# Substitutions in a nanobody against a bacterial multi-ubiquitin domain-containing protein

The surface covered by this nanobody was a stretch of β-strands on a bacterial multi-ubiquitin domain-containing protein. Valine, leucine and isoleucine formed a nonpolar patch there, bordered by a glycine-rich turn, acidic loops and an acidic tail.

Target sequence: MAVEKDIEVEVWVNDKPVVLRGVRQTGASIKQAAITEGVRIDEDFVLSIELGGGRTKLVGDDDEVVVRAGERFLAIENDDNS

Starting nanobody: QVQLQESGGGLVQPGGSLRLSCTASESKGRIGVMGWYRQISGKERELVARILLDIDTLDYSDSVKGRFTITRDNTKNTVYLQMNSLKRGDTAVYYCNALIVNKKTLEHIWGQGTQVTVSS

The predicted pose of the binder on its target:
């Protein structure tokens, strides 16, 4: 039986596959994994999880998420400009 | 505030075509995603097609791939949905949606919806 941190979970960030190590993640760790795998985002992008039907939920950098295979995330460039 | 102005829709026979358009008014945030969802009677609203505007990435539901095409007008906040080879199962209310990011917050803006009816 694998311990939690040894489990790999594949999710989607901006329609790109991203492999996460462990099911317990944060918004920051999901973005960092995406960056490491070459998704064109940075840590200031705003992350949300898609809930179906056009519903999303914001995932802040420190928000804890238990991820499941196939979950879809959107990372959208933040609007720092006025 | 952002408003979406939709046009298009109507009644068409199976195999026919329709084109929807949606224009977003100016917003204080940045529009990160624009696209179309639909609600088939008795079902939950589902994605049809969308554009992740930062990278021009297109996302289509499997049920419309190869038949529907989403495009944008780079000079305006406008997206179009070209619907070809329409089937009776495409009958639904189609809603334009924009996802707006402003200072680390997210807001979904929805259009009023336009009826598409495919009937012989």
């Amino acid at each position: 039986m694998a311990v939690e941190k040894d489990i790999e979970v594949e999710v989607w960030v901006n329609d790109k596959p991203v492999v996460l190590r462990g099911v317990r993640q944060t918004g920051a760790s999901i973005k960092q994994a995406a960056i490491t795998e070459g998704v064109r985002i940075d840590e200031d992008f705003v992350l949300s999880i898609e809930l179906g039907g056009g519903r999303t939920k914001l995932v802040g950098d420190d928000d804890e998420v238990v991820v499941r295979a196939g979950e879809r995330f959107l990372a959208i460039e933040n609007d720092d400009n006025s | 505030q952002v408003q979406l102005q939709e046009s298009g829709g109507g009644l068409v026979q199976p195999g026919g075509s329709l084109r929807l358009s949606c224009t977003a008014s100016e917003s204080k945030g940045r529009i990160g995603v624009m696209g179309w969802y639909r609600q088939i009677s008795g079902k939950e609203r589902e994605l049809v097609a969308r554009i992740l505007l930062d990278i021009d990435t297109l996302d289509y539901s499997d049920s419309v791939k190869g038949r529907f095409t989403i495009t944008r007008d780079n000079t305006k906040n406008t997206v179009y949905l070209q619907m070809n080879s329409l089937k009776r199962g495409d009958t639904a209310v189609y809603y334009c949606n924009a996802l707006i990011v402003n200072k680390k917050t997210l807001e979904h803006i929805w259009g009023q919806g336009t009826q598409v009816t495919v009937s012989s």

All structures and binding effects described here were computed, and none was measured. Numbering runs sequentially along each chain, without an antibody scheme, and residues belong to the binder unless assigned to the target. Each mutant was built on and compared with the incumbent, the best design so far; its substitutions were carried forward only where stated.

## G29R, R30A, V33I and V101I

In CDR1, G29 grazed target D79, R30 hydrogen-bonded to the backbone of target E77, and V33 rested on target I76. V101 in CDR3 covered target V46, I76 and N78. Under these substitutions, predicted affinity fell sharply. Both isoleucines kept nonpolar contacts, but A30 lost the hydrogen bond and R29 found no steady partner. No single change could be blamed.

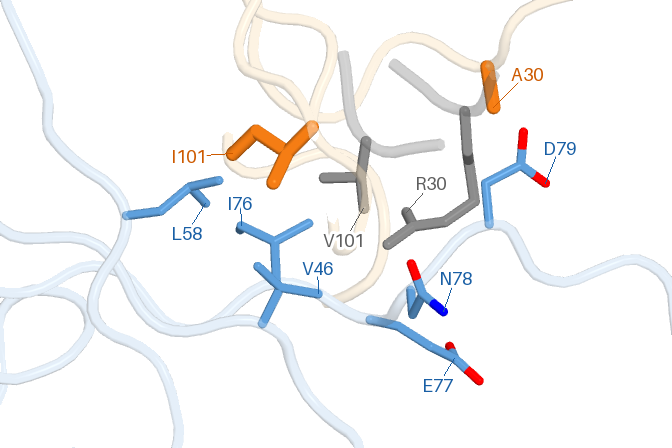
V101I and R30A near target V46, I76 and E77, with old side chains gray, new ones orange and target residues blue. In every panel, a dashed line is a polar contact in that particular model; the text goes by what most predictions agree on, which may be fewer bonds.

## T57S

T57 in CDR2 lightly touched target D15. Modeling suggested that, upon T57S, the binder retained about the same affinity. Target D15 gained a hydrogen bond from S57 and a salt bridge from R50, which perhaps only repaid the cost of displacing water.

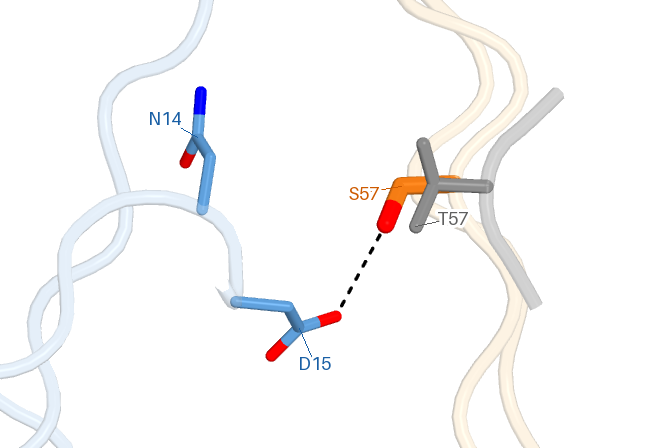
T57S beside target N14 and D15.

## R50P and L58I

R50 in CDR2 formed a salt bridge with target E50 and lay against target L74; binder L58 grazed target D15. The predicted outcome was a large loss of affinity. The mutant could not be placed reliably. Proline cannot make the salt bridge and may have distorted the strand, although its effect was not isolated.

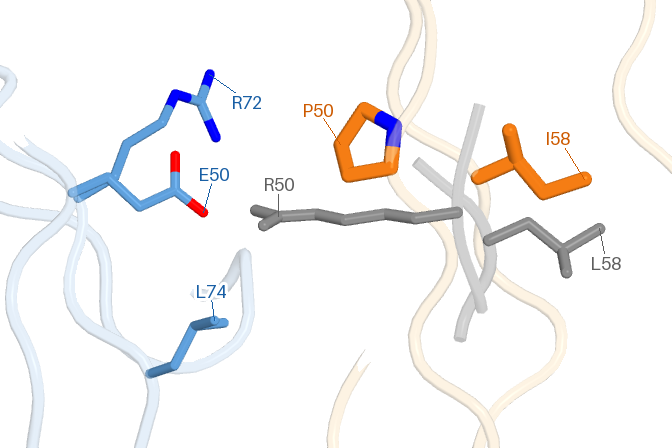
R50P and L58I with target E50, R72 and L74.

## K104F

K104 in CDR3 touched target V46, and its backbone hydrogen-bonded to target N78. Applied to this binder, K104F was predicted to be detrimental to binding. F104 lost both contacts and only brushed target L58. A flexible cation probably suited this acidic neighborhood better than an aromatic ring.

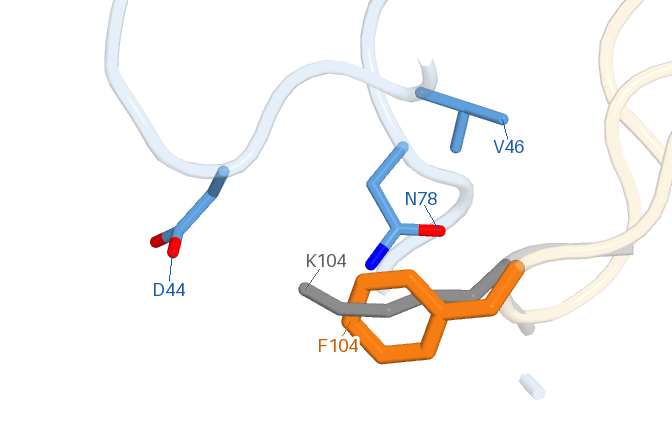
K104F with target D44, V46 and N78.

## R50Q and T57K

R50 paired with target E50, while T57 skimmed target D15. The computed verdict on this pair was strongly destabilizing for binding. No dependable binding mode emerged. Losing the charge that faced target E50 was a plausible cause, but K57 may have contributed.

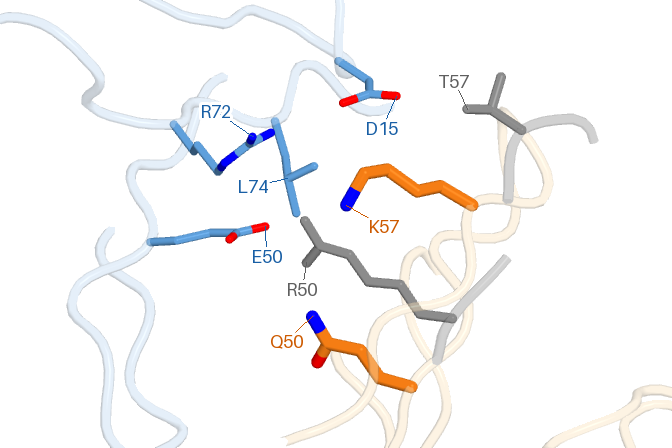
R50Q and T57K with target D15, E50 and R72.

## R50Y, D54G, L99F and V101N

R50 bridged to target E50, D54 in CDR2 bonded to the backbone of target E77, and L99 and V101 in CDR3 met target I76. Engineered into the incumbent, these substitutions greatly loosened predicted binding. The complex was too uncertain to read. Removing a salt bridge while making a nonpolar contact polar may have been too costly.

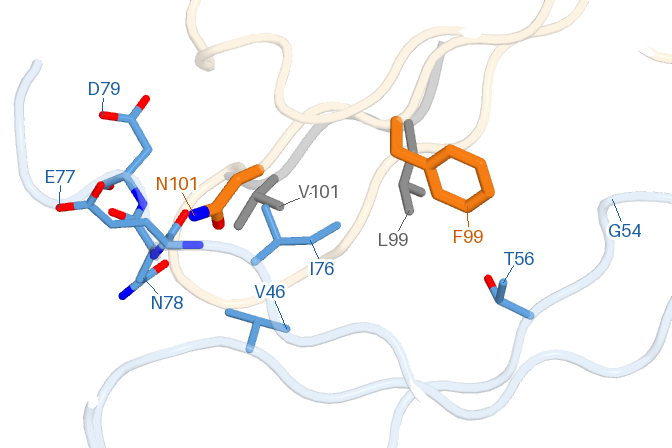
V101N and L99F near target V46, T56 and I76, with the mutant laid onto the incumbent's pose.

## R30W, D59E, L106I and H108F

R30 bonded to target E77, and D59 in CDR2 paired with target R72. In CDR3, L106 covered target V46 and L58, and H108 hydrogen-bonded to target G54 and T56. With these substitutions, modeled affinity went down. E59 kept its salt bridge, but W30 and F108 lacked their predecessors' hydrogen bonds and I106 no longer reached target V46. Any of these losses could have contributed.

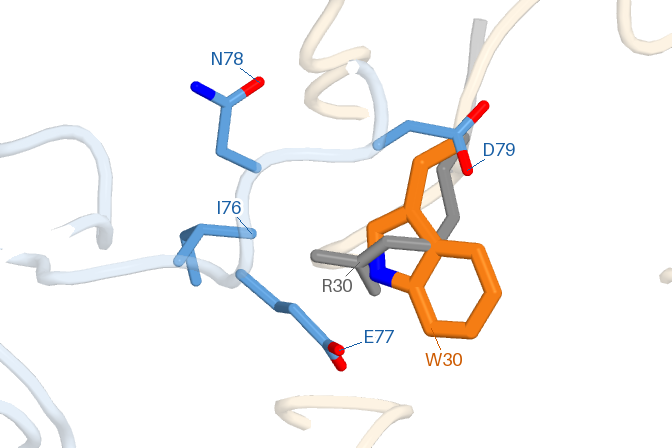
R30W beside target E77, N78 and D79.

## L106R

L106 lay against target V46 and L58. Modeling suggested that, upon L106R, the binder lost much of its affinity. No reliable pose remained, probably because a long, charged side chain was hard to accommodate on the nonpolar patch.

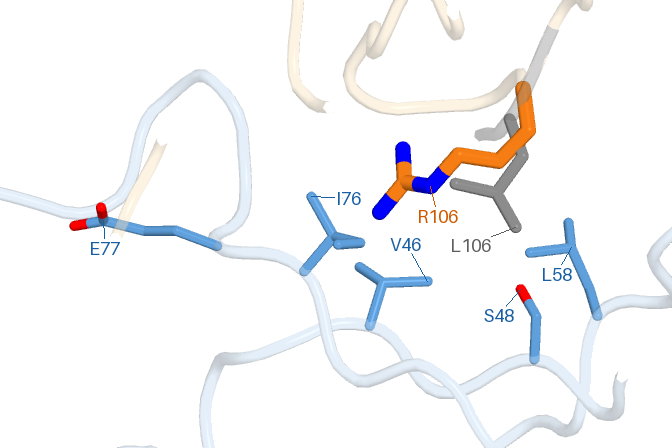
L106R with target V46, S48 and L58.

## R30L, V33N, R50G and K103R

R30, V33 and R50 engaged target E77, I76 and E50, respectively, while K103 in CDR3 skimmed the target's tail. The prediction was a steep loss of affinity. New contacts could not be assigned. Removing two arginines from an acidic interface offered one explanation, and the polar N33 another.

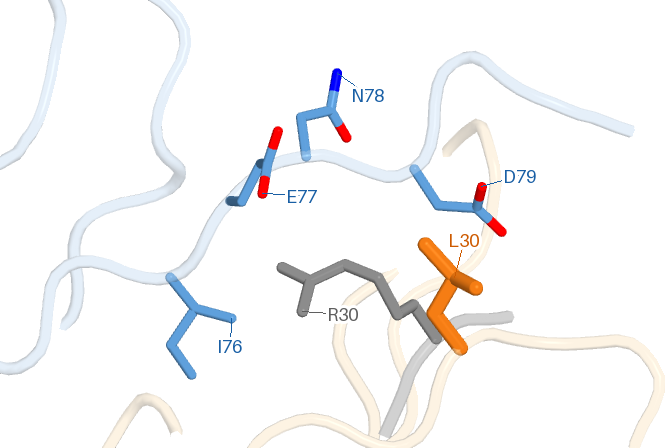
R30L near target E77 and D79, with the mutant superposed on the incumbent's pose.

## E107S

E107 in CDR3 had no lasting contact with the target. In this binder, E107S was predicted to be roughly neutral for binding. S107 had none either, suggesting that this side chain lay outside the working interface.

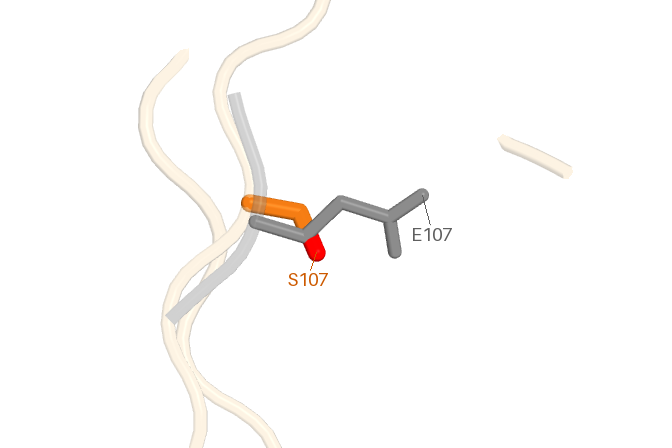
E107S, with no target residue close enough to be drawn.

## V101D

V101 sat against target V46, I76 and N78. The modeled verdict on V101D was severely destabilizing for binding. The binder had no convincing placement. A carboxylate here would probably have had to shed water against nonpolar side chains while being repelled by the acidic tail.

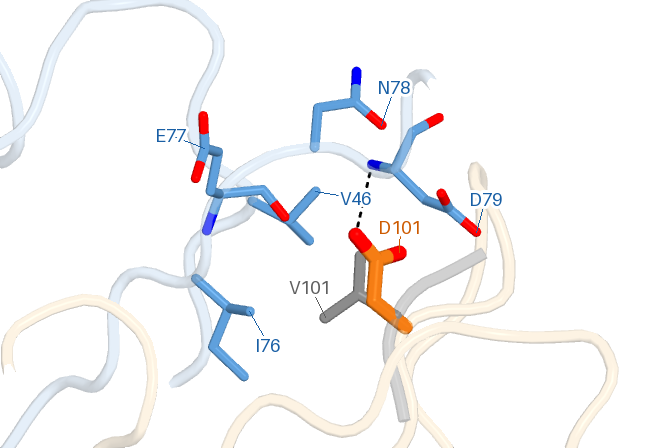
V101D with target V46, I76 and N78.

## R30E and D54P

R30 and D54 both hydrogen-bonded to the backbone of target E77. Introduced into the incumbent, the pair loosened predicted binding. Both new residues made only glancing contact, and K104 and L106 lost their hold on target V46. Charge reversal beside the acidic tail, or a loop constrained by proline, could have been responsible.

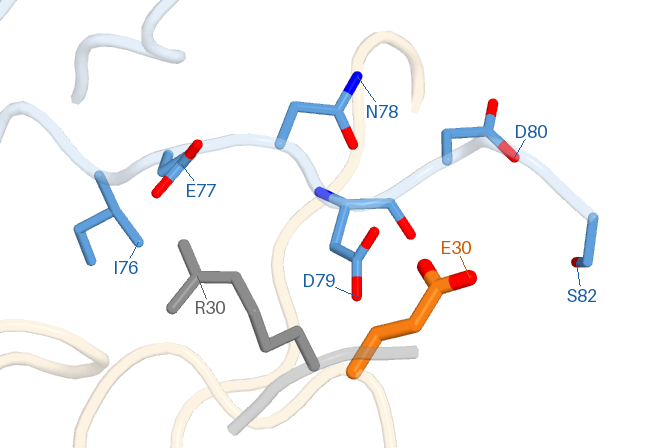
R30E near target E77, D79 and D80.

## T57N and L99F

T57 grazed target D15, and L99 rested on target I76. Under these substitutions, computed affinity held about steady. N57 hydrogen-bonded to target D15 and F99 spread across target T56, L74 and I76, while V33 lost its contact. The ring may simply have traded one packing arrangement for another.

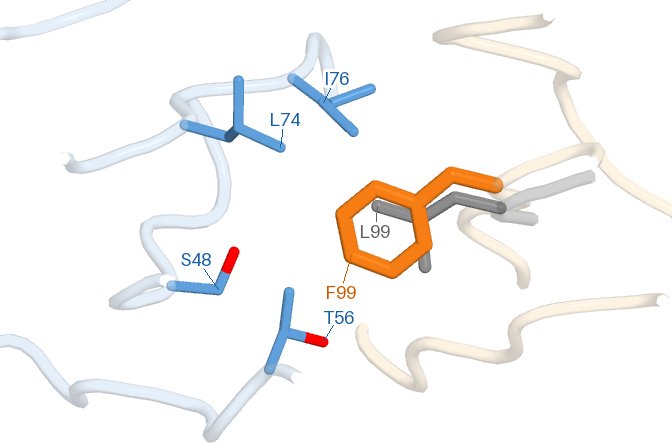
L99F with target T56, L74 and I76.

## G29S and G32E

These CDR1 glycines lightly touched target D79 and I76, respectively. Modeling suggested that, upon their replacement, the binder lost a great deal of affinity. No trustworthy pose was found. Glutamate may have been too large or too charged beside target I76, though S29 could also have disturbed the loop.

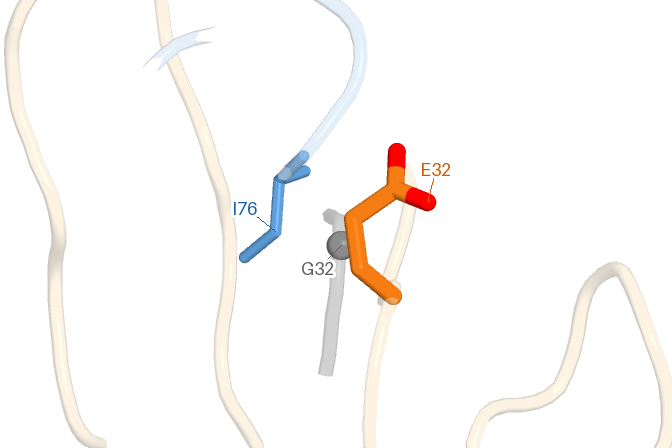
G32E beside target I76.

## R30M, R50Y, T57I and L106F

R30 bonded to target E77, R50 paired with target E50, T57 brushed target D15, and L106 covered target V46 and L58. The predicted result was a major loss of affinity. The contacts were unresolved. Like every earlier mutant lacking R50, this one could not be placed, which implicated that arginine without isolating it.

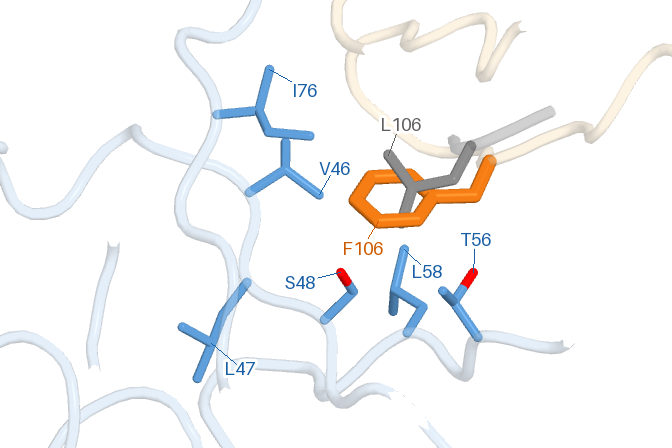
L106F with target V46, S48 and L58.

## V33P

V33 leaned on target I76. Applied alone, V33P was predicted to harm binding. P33 kept that contact, but L52 parted from target L74, D54 lost its bond to target E77, and K104 left target V46. Proline's backbone constraint may have shifted the surrounding loops.

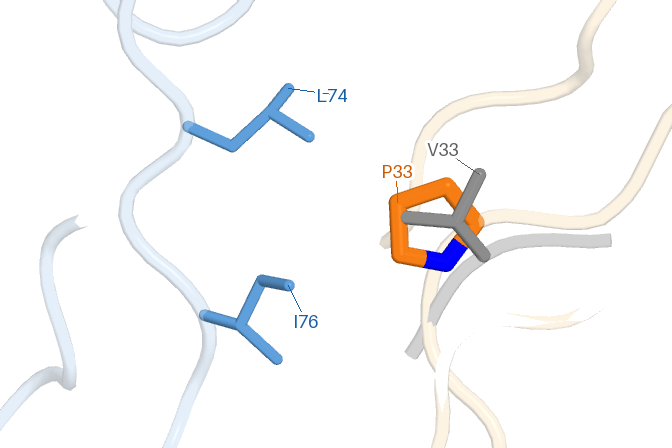
V33P with target L74 and I76.

## H108N

H108 hydrogen-bonded to target T56 and the backbone of target G54. The computed verdict on H108N was stabilizing for binding, and this mutant became the incumbent. N108 kept both bonds and L99 reached target T56, although K104 and L106 lost nonpolar contacts. The smaller amide may have fitted the turn better, but the contacts alone did not explain the gain.

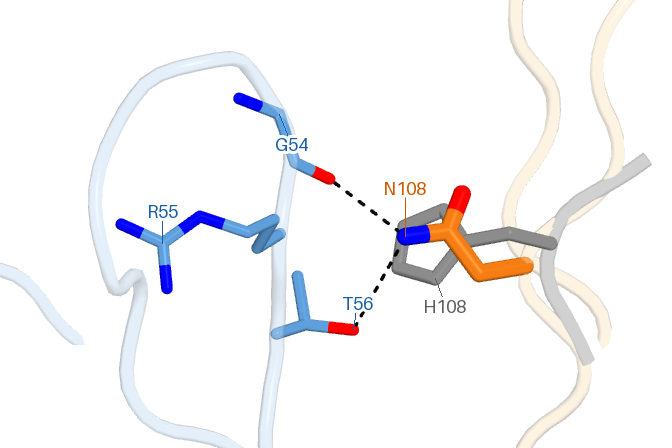
H108N with target G54, R55 and T56.

## N102H and K103R

In the new incumbent's CDR3, N102 grazed target D79, with which K103 shared a backbone-to-backbone hydrogen bond. Engineered into that design, the pair tightened predicted binding, and both substitutions were carried forward. H102 bonded to the backbone of target N81, while R103 kept the existing bond and lay against target D80. A longer grip on the tail probably helped, though neither change was tested alone.

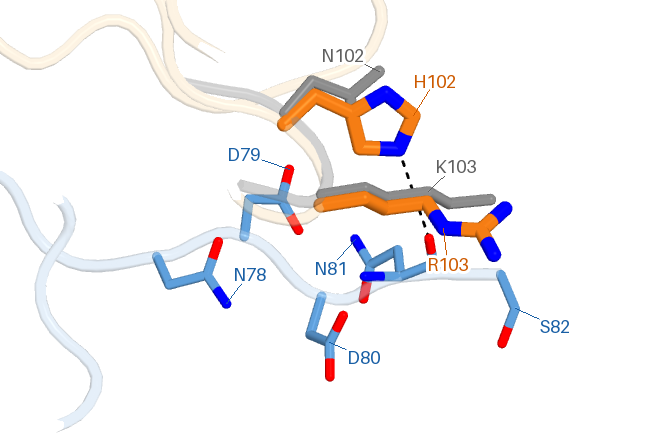
K103R and N102H with target D79, D80 and N81.

## G32A, L52K, D54S and K104R

G32 skimmed target I76, L52 in CDR2 touched target N14, and D54 bonded to target E77 despite their like charges. K104 by now formed a salt bridge with target D44. Under these substitutions, predicted affinity went up, and all four were kept.

A32 packed against target I76, and K52 formed a salt bridge with target D15, albeit near target R72. S54 gave up both the bond and the repulsion with target E77. R104, although close to target K31, kept the bridge to target D44 and also bonded to its backbone. Better charge matching was a likely reason, but the credit belonged to the set.

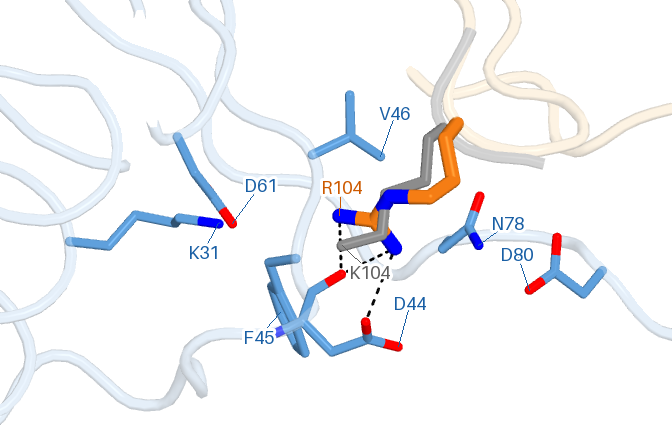
K104R with target K31, D44 and N78.

## The final design and what the target favored

The best design combined G32A, L52K, D54S, N102H, K103R, K104R and H108N. It was predicted to bind far better than the starting nanobody, with a confidently modeled interface.

Final sequence: QVQLQESGGGLVQPGGSLRLSCTASESKGRIAVMGWYRQISGKERELVARIKLSIDTLDYSDSVKGRFTITRDNTKNTVYLQMNSLKRGDTAVYYCNALIVHRRTLENIWGQGTQVTVSS

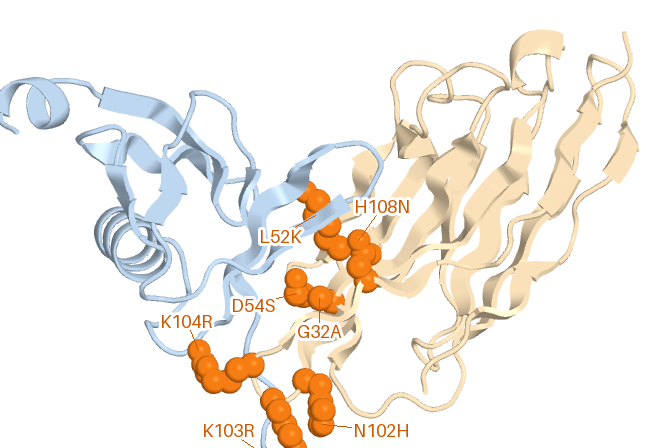
The final complex, with the target pale blue, the binder pale orange and side chains that differ from the start as orange spheres.

The predictions favored a nonpolar center, with A32, V101 and L106 over target V46, L58 and I76. Around it they favored cations facing acids: R50 at target E50, K52 at target D15 and R104 at target D44. Hydrogen bonds to the target's backbone held the edges, with R30 and R103 along the tail, and framework R45 and a compact N108 at the glycine-rich turn. Single substitutions supported the importance of positions 101, 104, 106 and 108; the other assignments rested on contacts and grouped changes.

The predictions argued against charge at 101 or 106, phenylalanine at 104 and proline at 33 and, less certainly, against replacing R30 or R50 or putting glutamate at 32. Positions 57, 99 and 107 tolerated some change, but added contacts at the first two brought no predicted gain.